Side-chain swaps in a minibinder against a bacterial GIY-YIG protein

The target was a bacterial GIY-YIG domain-containing protein, possibly one domain of a longer chain, with the sequence: MGAYVYILRCADGSLYVGSTRDLGPRIEQHQSGRGAAYTAKRLPVELAFSQEFECISDAWAMERKLHGWSRAKRQAVIDGRFDLLPGLSTRRSAKRSTPE

Its site combined strand and helix surfaces into a hydrophobic patch bordered by charges. The starting binder was a 93-residue helical design: LSRLTLRLLVYADDFLDDVESELERKRRAGRATRRDRRLLRRVAVATRSTSDFARRTRSRGLVRRLLAHLDYLLRAFGTPPGLARAIAEVRAQ

The predicted pose of the binder on its target:
């Protein structure tokens, strides 16, 4: 019995992290405005990332981790750029000013 | 990317960030010991190893190296349950 962690890209550009046992139906719920208040206010939404886990408790634990991450780190997950994660730590890592 | 790779990378990054935070707090407060400064250097090495593994995820040598660097820090700071499971799963494969 599988479980999934997923990231949705919302209309305002924000990234929503969730988990579910049934990915397809859950994404349809979000897209119809019946998934969560957050995504219902930001339609349309699209699936940007998903990953299967063996059980729901593992998916919940991963969801909690990703939920605490910055948008930049969640975007890196979507892009498959896991090599960038250490450089995107927002707590102490370099405060790199965007050149202007 | 397999779920095992994703789990290991996410939990390792989070652990290393937490450890670095704690050690930097001590250093800024002027309370960092020689051991604490050594541990900070170990964090930097493990962080680079995490990035290397992420770029070349099919290398068993990189996995083994990353786990060795994490093990040193885990002995010093304790092992978060999620990271423990991620390590065990990778070793079982």

Binder helix 1 lay across target Phe49, Phe53, Met62, Trp69 and Phe82, while helix 2 met target Phe82, Asp83 and Pro86. All structures and binding outcomes here were computed, not measured. Each variant was made from, and compared with, the current lead, initially the starting design.

Tyr11Thr made predicted binding weaker. The helix 1 tyrosine had rested against target Met62 and Lys65, and the variant could not be placed reliably. Threonine may have been too short to cover those side chains.

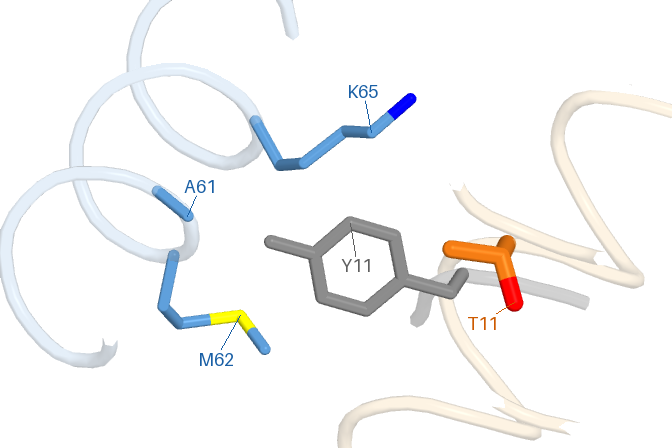
Tyr11Thr, with the old side chain gray, the new one orange, and target Ala61, Met62 and Lys65 blue. These views use one predicted model apiece and draw its polar contacts as dashes; the description keeps to bonds found in a majority of the models.

Given Leu6Ala, the model expected diminished binding. Leu6, in helix 1, had touched target Phe49, Gln51 and Phe82. The variant's placement was uncertain, but a lone methyl group would probably leave space unfilled between the aromatic rings.

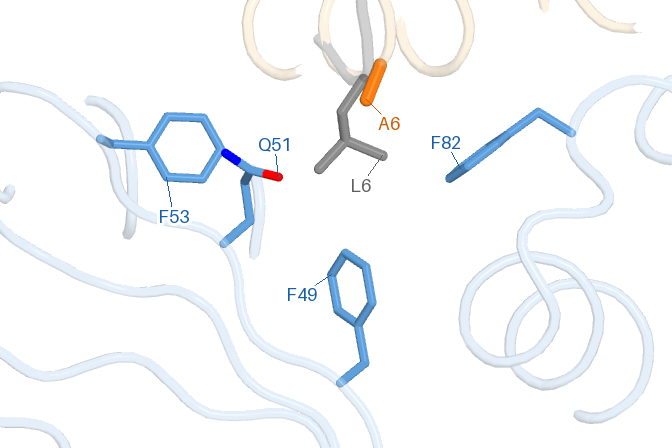
Leu6Ala overlaid on the earlier pose, with target Phe49, Gln51, Phe53 and Phe82.

For Leu6His, the prediction was weakened binding relative to the current lead. No dependable arrangement emerged to replace leucine's contacts with target Phe49, Gln51 and Phe82. Histidine offered bulk, but its polar ring may have suited this greasy patch poorly.

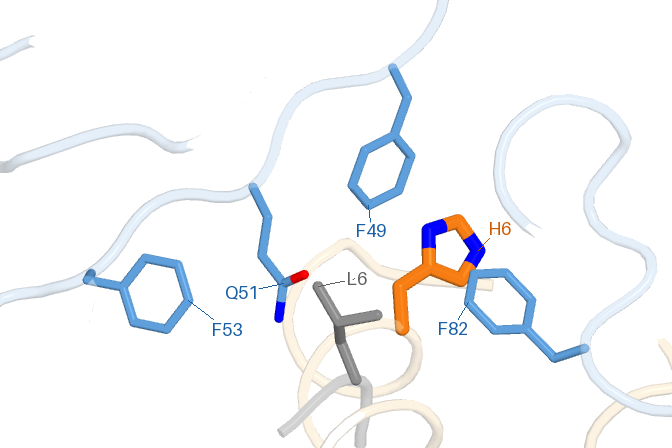
Leu6His beside target Phe49, Gln51, Phe53 and Phe82.

Asp14Gln lowered the computed binding strength. The helix 1 aspartate had formed a salt bridge with target Lys65, which a neutral amide cannot reproduce. The lost charge was a plausible cause, although the new geometry was unresolved.

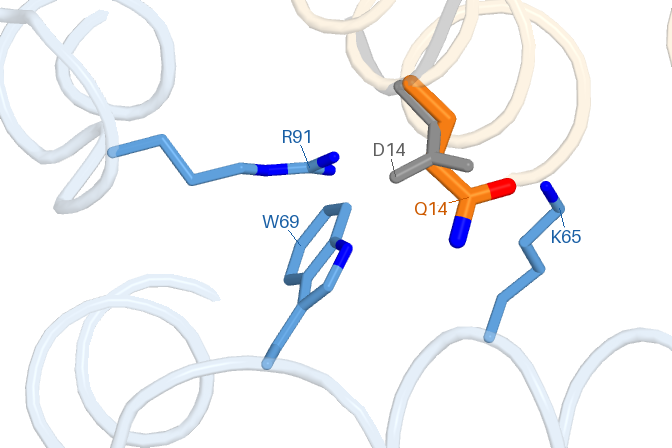
Asp14Gln overlaid on the earlier pose, with target Lys65, Trp69 and Arg91.

With Asp14Ser, binding was expected to diminish. This swap also removed the charge facing target Lys65 and left the binder's position uncertain. A loss with both long and short polar replacements suggested that the carboxylate itself mattered.

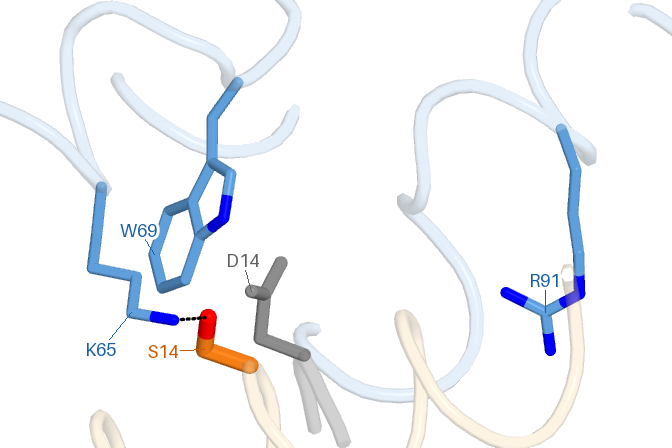
Asp14Ser near target Lys65, Trp69 and Arg91.

For Thr50Tyr, the prediction was greatly improved binding, and the variant became the current lead. Threonine had made no steady target contact from helix 2, whereas tyrosine reached target Pro86. Aromatic rings pair well with proline, which probably explained the gain. Elsewhere, binder Tyr11 lost contact with target Met62, and binder Asp17 traded its hydrogen bond to target Ser89 for simple contact.

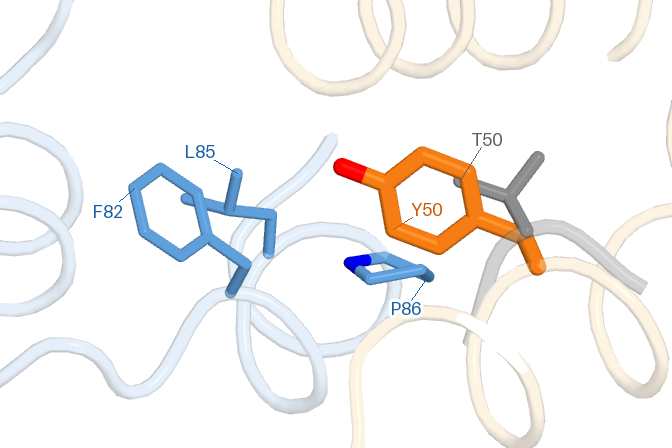
Thr50Tyr with target Phe82, Leu85 and Pro86.

Arg58Val made modelled binding far weaker. Neither side chain at this binder loop position touched the target consistently, so the contacts did not explain the loss.

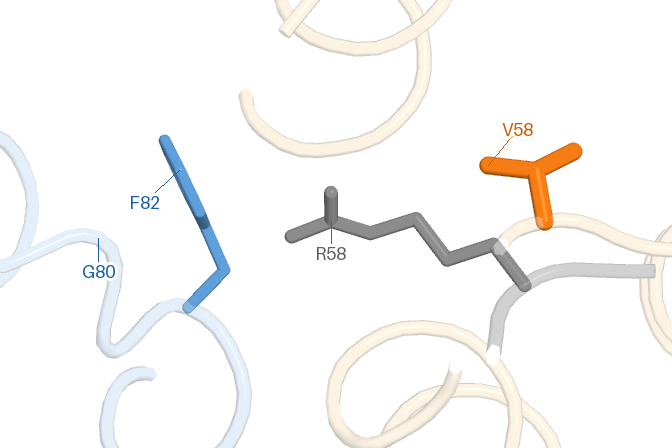
Arg58Val with target Gly80 and Phe82.

Given Leu9Tyr, the model expected essentially unaltered binding, and leucine stayed. Both helix 1 side chains leaned on target Phe82, so the larger ring found no new partner. Binder Leu1 gained contact with target Phe49, and binder Tyr11 replaced Arg7 against target Met62.

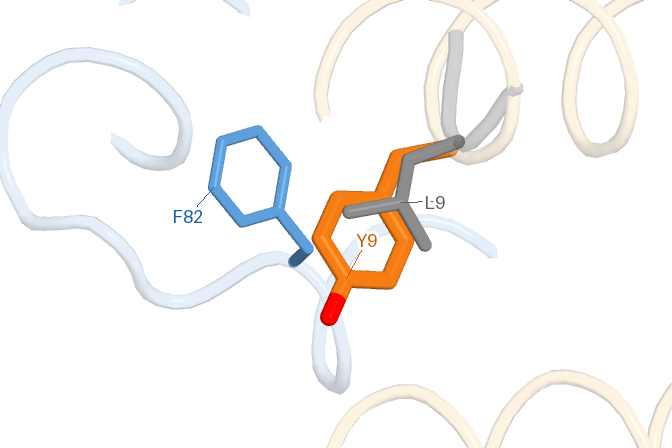
Leu9Tyr beside target Phe82.

For Asp17Val, predicted binding was about unchanged, and the swap was not kept. The helix 1 aspartate had touched target Ser89, while valine had no regular partner, suggesting that this contact contributed little.

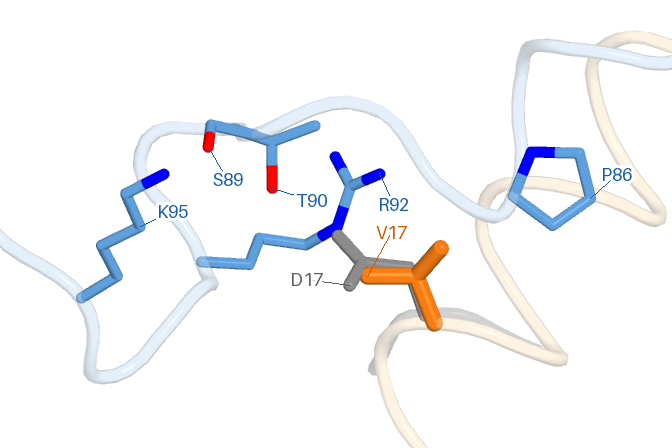
Asp17Val with target Pro86, Ser89, Thr90, Arg92 and Lys95.

Arg3Ala made predicted binding far stronger and joined Thr50Tyr in the current lead. Arginine, early in helix 1, had contacted target Gln51 and Phe53 and formed a salt bridge with target Glu54. Alanine gave up Glu54 but kept the others, and binder Leu1 gained target Phe49. A small, helix-favoring residue may have sat more comfortably against the strand, outweighing the lost ion pair.

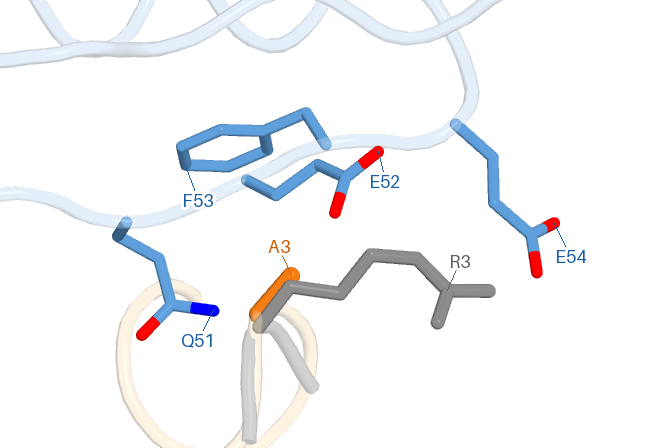
Arg3Ala facing target Gln51, Glu52, Phe53 and Glu54.

With Leu6Phe, expected binding was about the same, so leucine remained. Leucine now contacted target Phe49, Gln51, Phe53, Met62 and Phe82; phenylalanine kept these and added Leu66. Among nearby changes, binder Leu1 exchanged its contact with target Phe49 for a backbone hydrogen bond to target Gln51. The pocket apparently accepted a larger hydrophobic group without rewarding it.

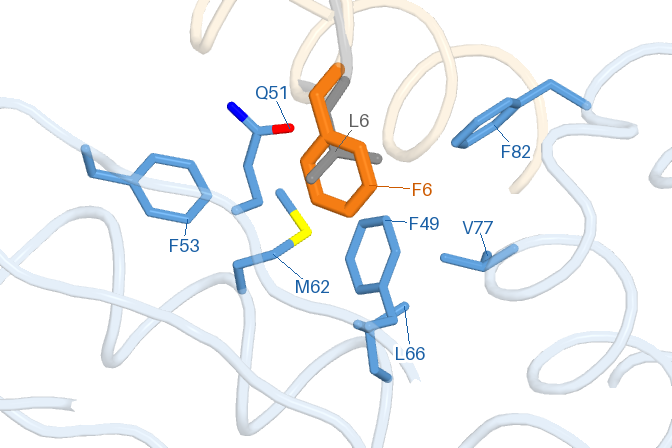
Leu6Phe among target Phe49, Gln51, Phe53, Met62, Leu66, Val77 and Phe82.

For Asp13Tyr, the prediction was improved binding, and the swap was carried forward. The helix 1 aspartate had formed a salt bridge with target Lys73 and touched Leu85. Tyrosine lay against target Trp69, Lys73, Leu85 and Pro86, and hydrogen-bonded to Lys73, Ser89 and the Leu85 backbone. Filling this largely nonpolar recess seemed worth more than the charge pair. Binder Tyr11 also regained target Met62, binder Asp17 recovered its hydrogen bond to target Ser89, and binder Glu20 met target Arg91, while binder Val10 lost target Lys65.

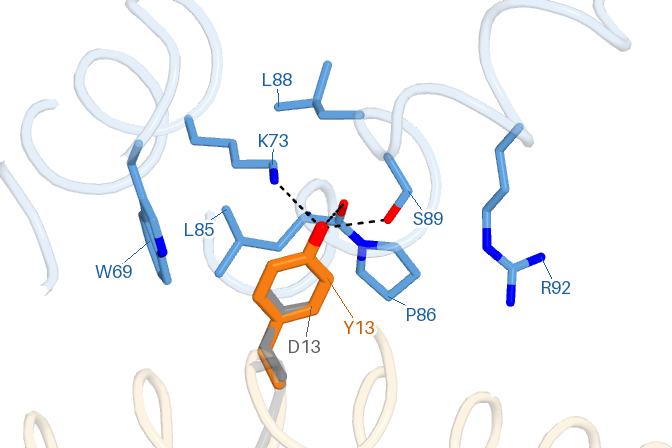
Asp13Tyr with target Trp69, Lys73, Leu85, Pro86, Leu88, Ser89 and Arg92.

Asp17Ser made no appreciable difference to computed binding and was set aside. Aspartate had hydrogen-bonded to target Ser89 and paired with target Arg91, whereas serine only grazed Ser89. Binder Glu20 also lost its salt bridge to Arg91, so these polar links appeared dispensable.

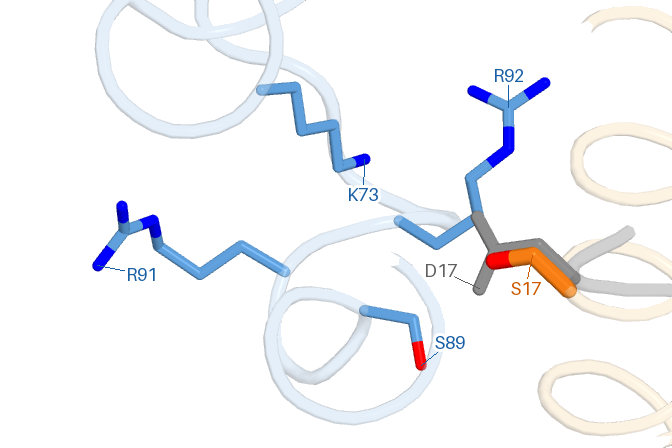
Asp17Ser near target Lys73, Ser89, Arg91 and Arg92.

Given Leu6Gln, the model expected sharply diminished binding. Glutamine still touched target Phe49 and Phe82 and hydrogen-bonded to Gln51 and the Ser50 backbone, but lacked leucine's contacts with Phe53 and Met62. The binder shifted, its Ala3 and Arg7 leaving target Phe53 as its Tyr11 moved there. The new hydrogen bonds apparently could not make up for the lost hydrophobic fit.

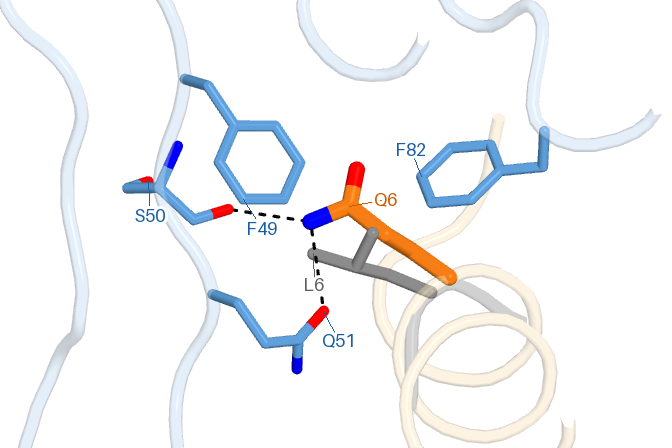
Leu6Gln with the old binder overlaid on the new pose, showing target Phe49, Ser50, Gln51 and Phe82.

For Tyr13Phe, predicted binding was level with the current lead, which kept tyrosine. Phenylalanine preserved the contacts with target Trp69, Lys73, Leu85 and Pro86 without tyrosine's hydrogen bonds, implying that the ring supplied most of the benefit. Meanwhile, binder Asp14 gained a hydrogen bond to target Trp69, and binder Glu20 parted from target Arg91.

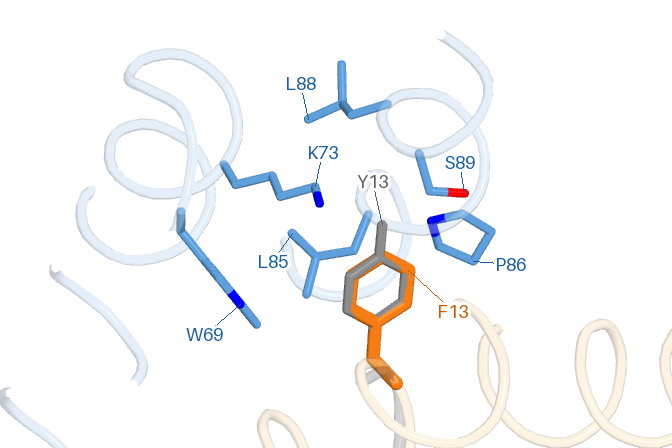
Tyr13Phe among target Trp69, Lys73, Leu85, Pro86, Leu88 and Ser89.

Asp14Val made modelled binding far weaker. Valine touched target Met62 and Lys65 but could not maintain the salt bridge. Binder Asp18 paired with Lys65 instead, while binder Ala3 and Leu6 lost target Phe53, and Leu6 also lost Met62. Together with the glutamine and serine results, this suggested that a negative charge at position 14 helped hold helix 1 in register.

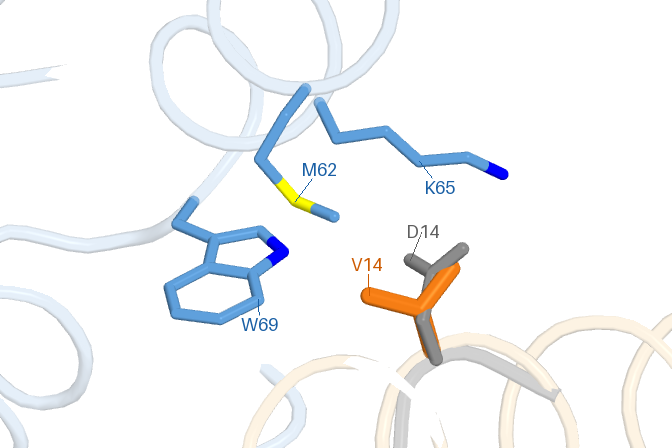
Asp14Val with the old binder overlaid on the new pose, showing target Met62, Lys65 and Trp69.

With Tyr11Phe, the model expected little change in binding, and tyrosine was retained. Phenylalanine kept target Met62 and Lys65 and added Ala61. Binder Val10 regained target Lys65, and binder Leu6 lost target Phe53. Set beside the earlier threonine variant, this pointed to the ring as more useful than the hydroxyl.

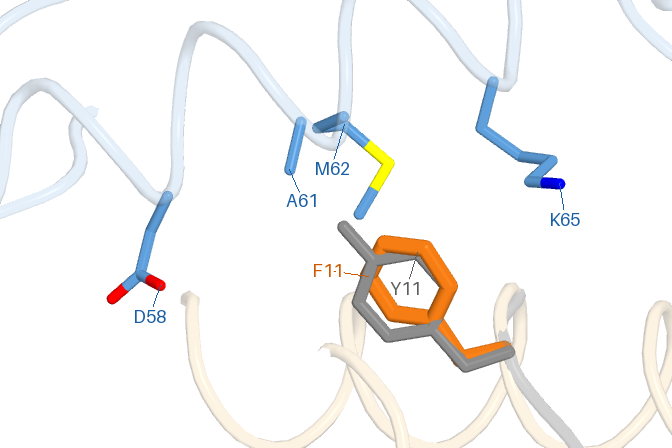
Tyr11Phe beside target Asp58, Ala61, Met62 and Lys65.

For Ala3Ser, the prediction was roughly unchanged binding, so alanine stayed. Serine held the contact with target Phe53 but not Gln51. Its tolerance fitted the idea that small size mattered most here.

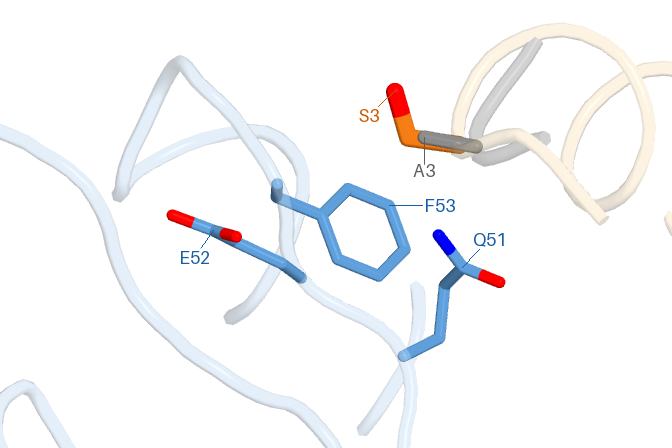
Ala3Ser facing target Gln51, Glu52 and Phe53.

Leu6Phe, now in the Tyr13 background, left predicted binding about the same and was not adopted. The ring kept all of leucine's partners and added target Val77, while binder Asp14 gained a hydrogen bond to target Trp69. Leucine apparently already filled the pocket adequately.

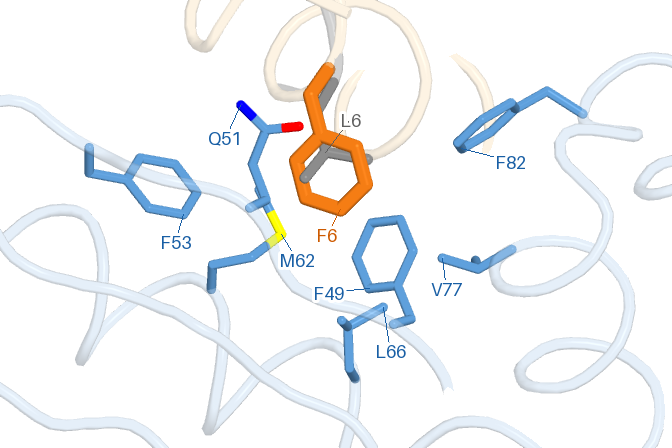
Leu6Phe with target Phe49, Gln51, Phe53, Met62, Leu66, Val77 and Phe82.

The best design overall was Arg3Ala + Asp13Tyr + Thr50Tyr, with a confidently modelled interface and far stronger predicted binding than the start. Its sequence was: LSALTLRLLVYAYDFLDDVESELERKRRAGRATRRDRRLLRRVAVATRSYSDFARRTRSRGLVRRLLAHLDYLLRAFGTPPGLARAIAEVRAQ

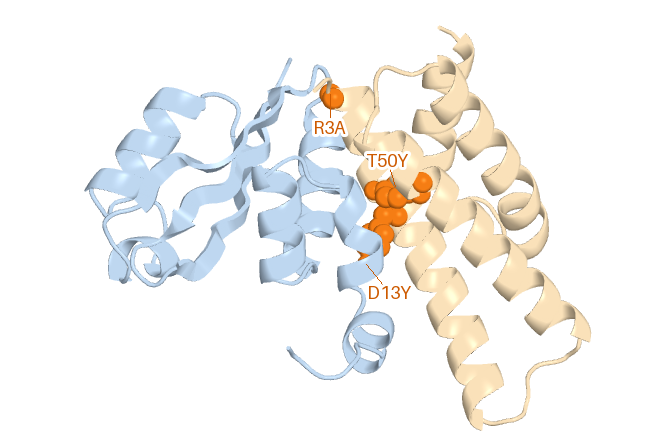
The final complex, with the target pale blue, the binder pale orange, and side chains differing from the start as orange spheres.

Overall, the predictions favored a largely hydrophobic face on binder helix 1. This meant leucine or phenylalanine at position 6, among target Phe49, Phe53 and Phe82, an aromatic ring at 11 against target Met62 and Lys65, and another at 13 beside target Trp69, Leu85 and Pro86. They also favored alanine or serine at binder position 3 facing target Phe53, aspartate at 14 paired with target Lys65, and tyrosine at 50, reaching from helix 2 to target Pro86. Binder Arg7 and Val10 lay in the interface but were never varied, while positions 9 and 17 tolerated the swaps tried.

On the binder, the predictions argued against a tiny or polar residue at 6, threonine at 11, a neutral residue at 14 and arginine at 3. They also disfavored valine in place of Arg58, for reasons the contacts did not reveal. Salt bridges had to be judged individually: the one to target Lys65 appeared important, whereas those to target Glu54, Lys73 and Arg91 could be replaced or lost without a predicted penalty.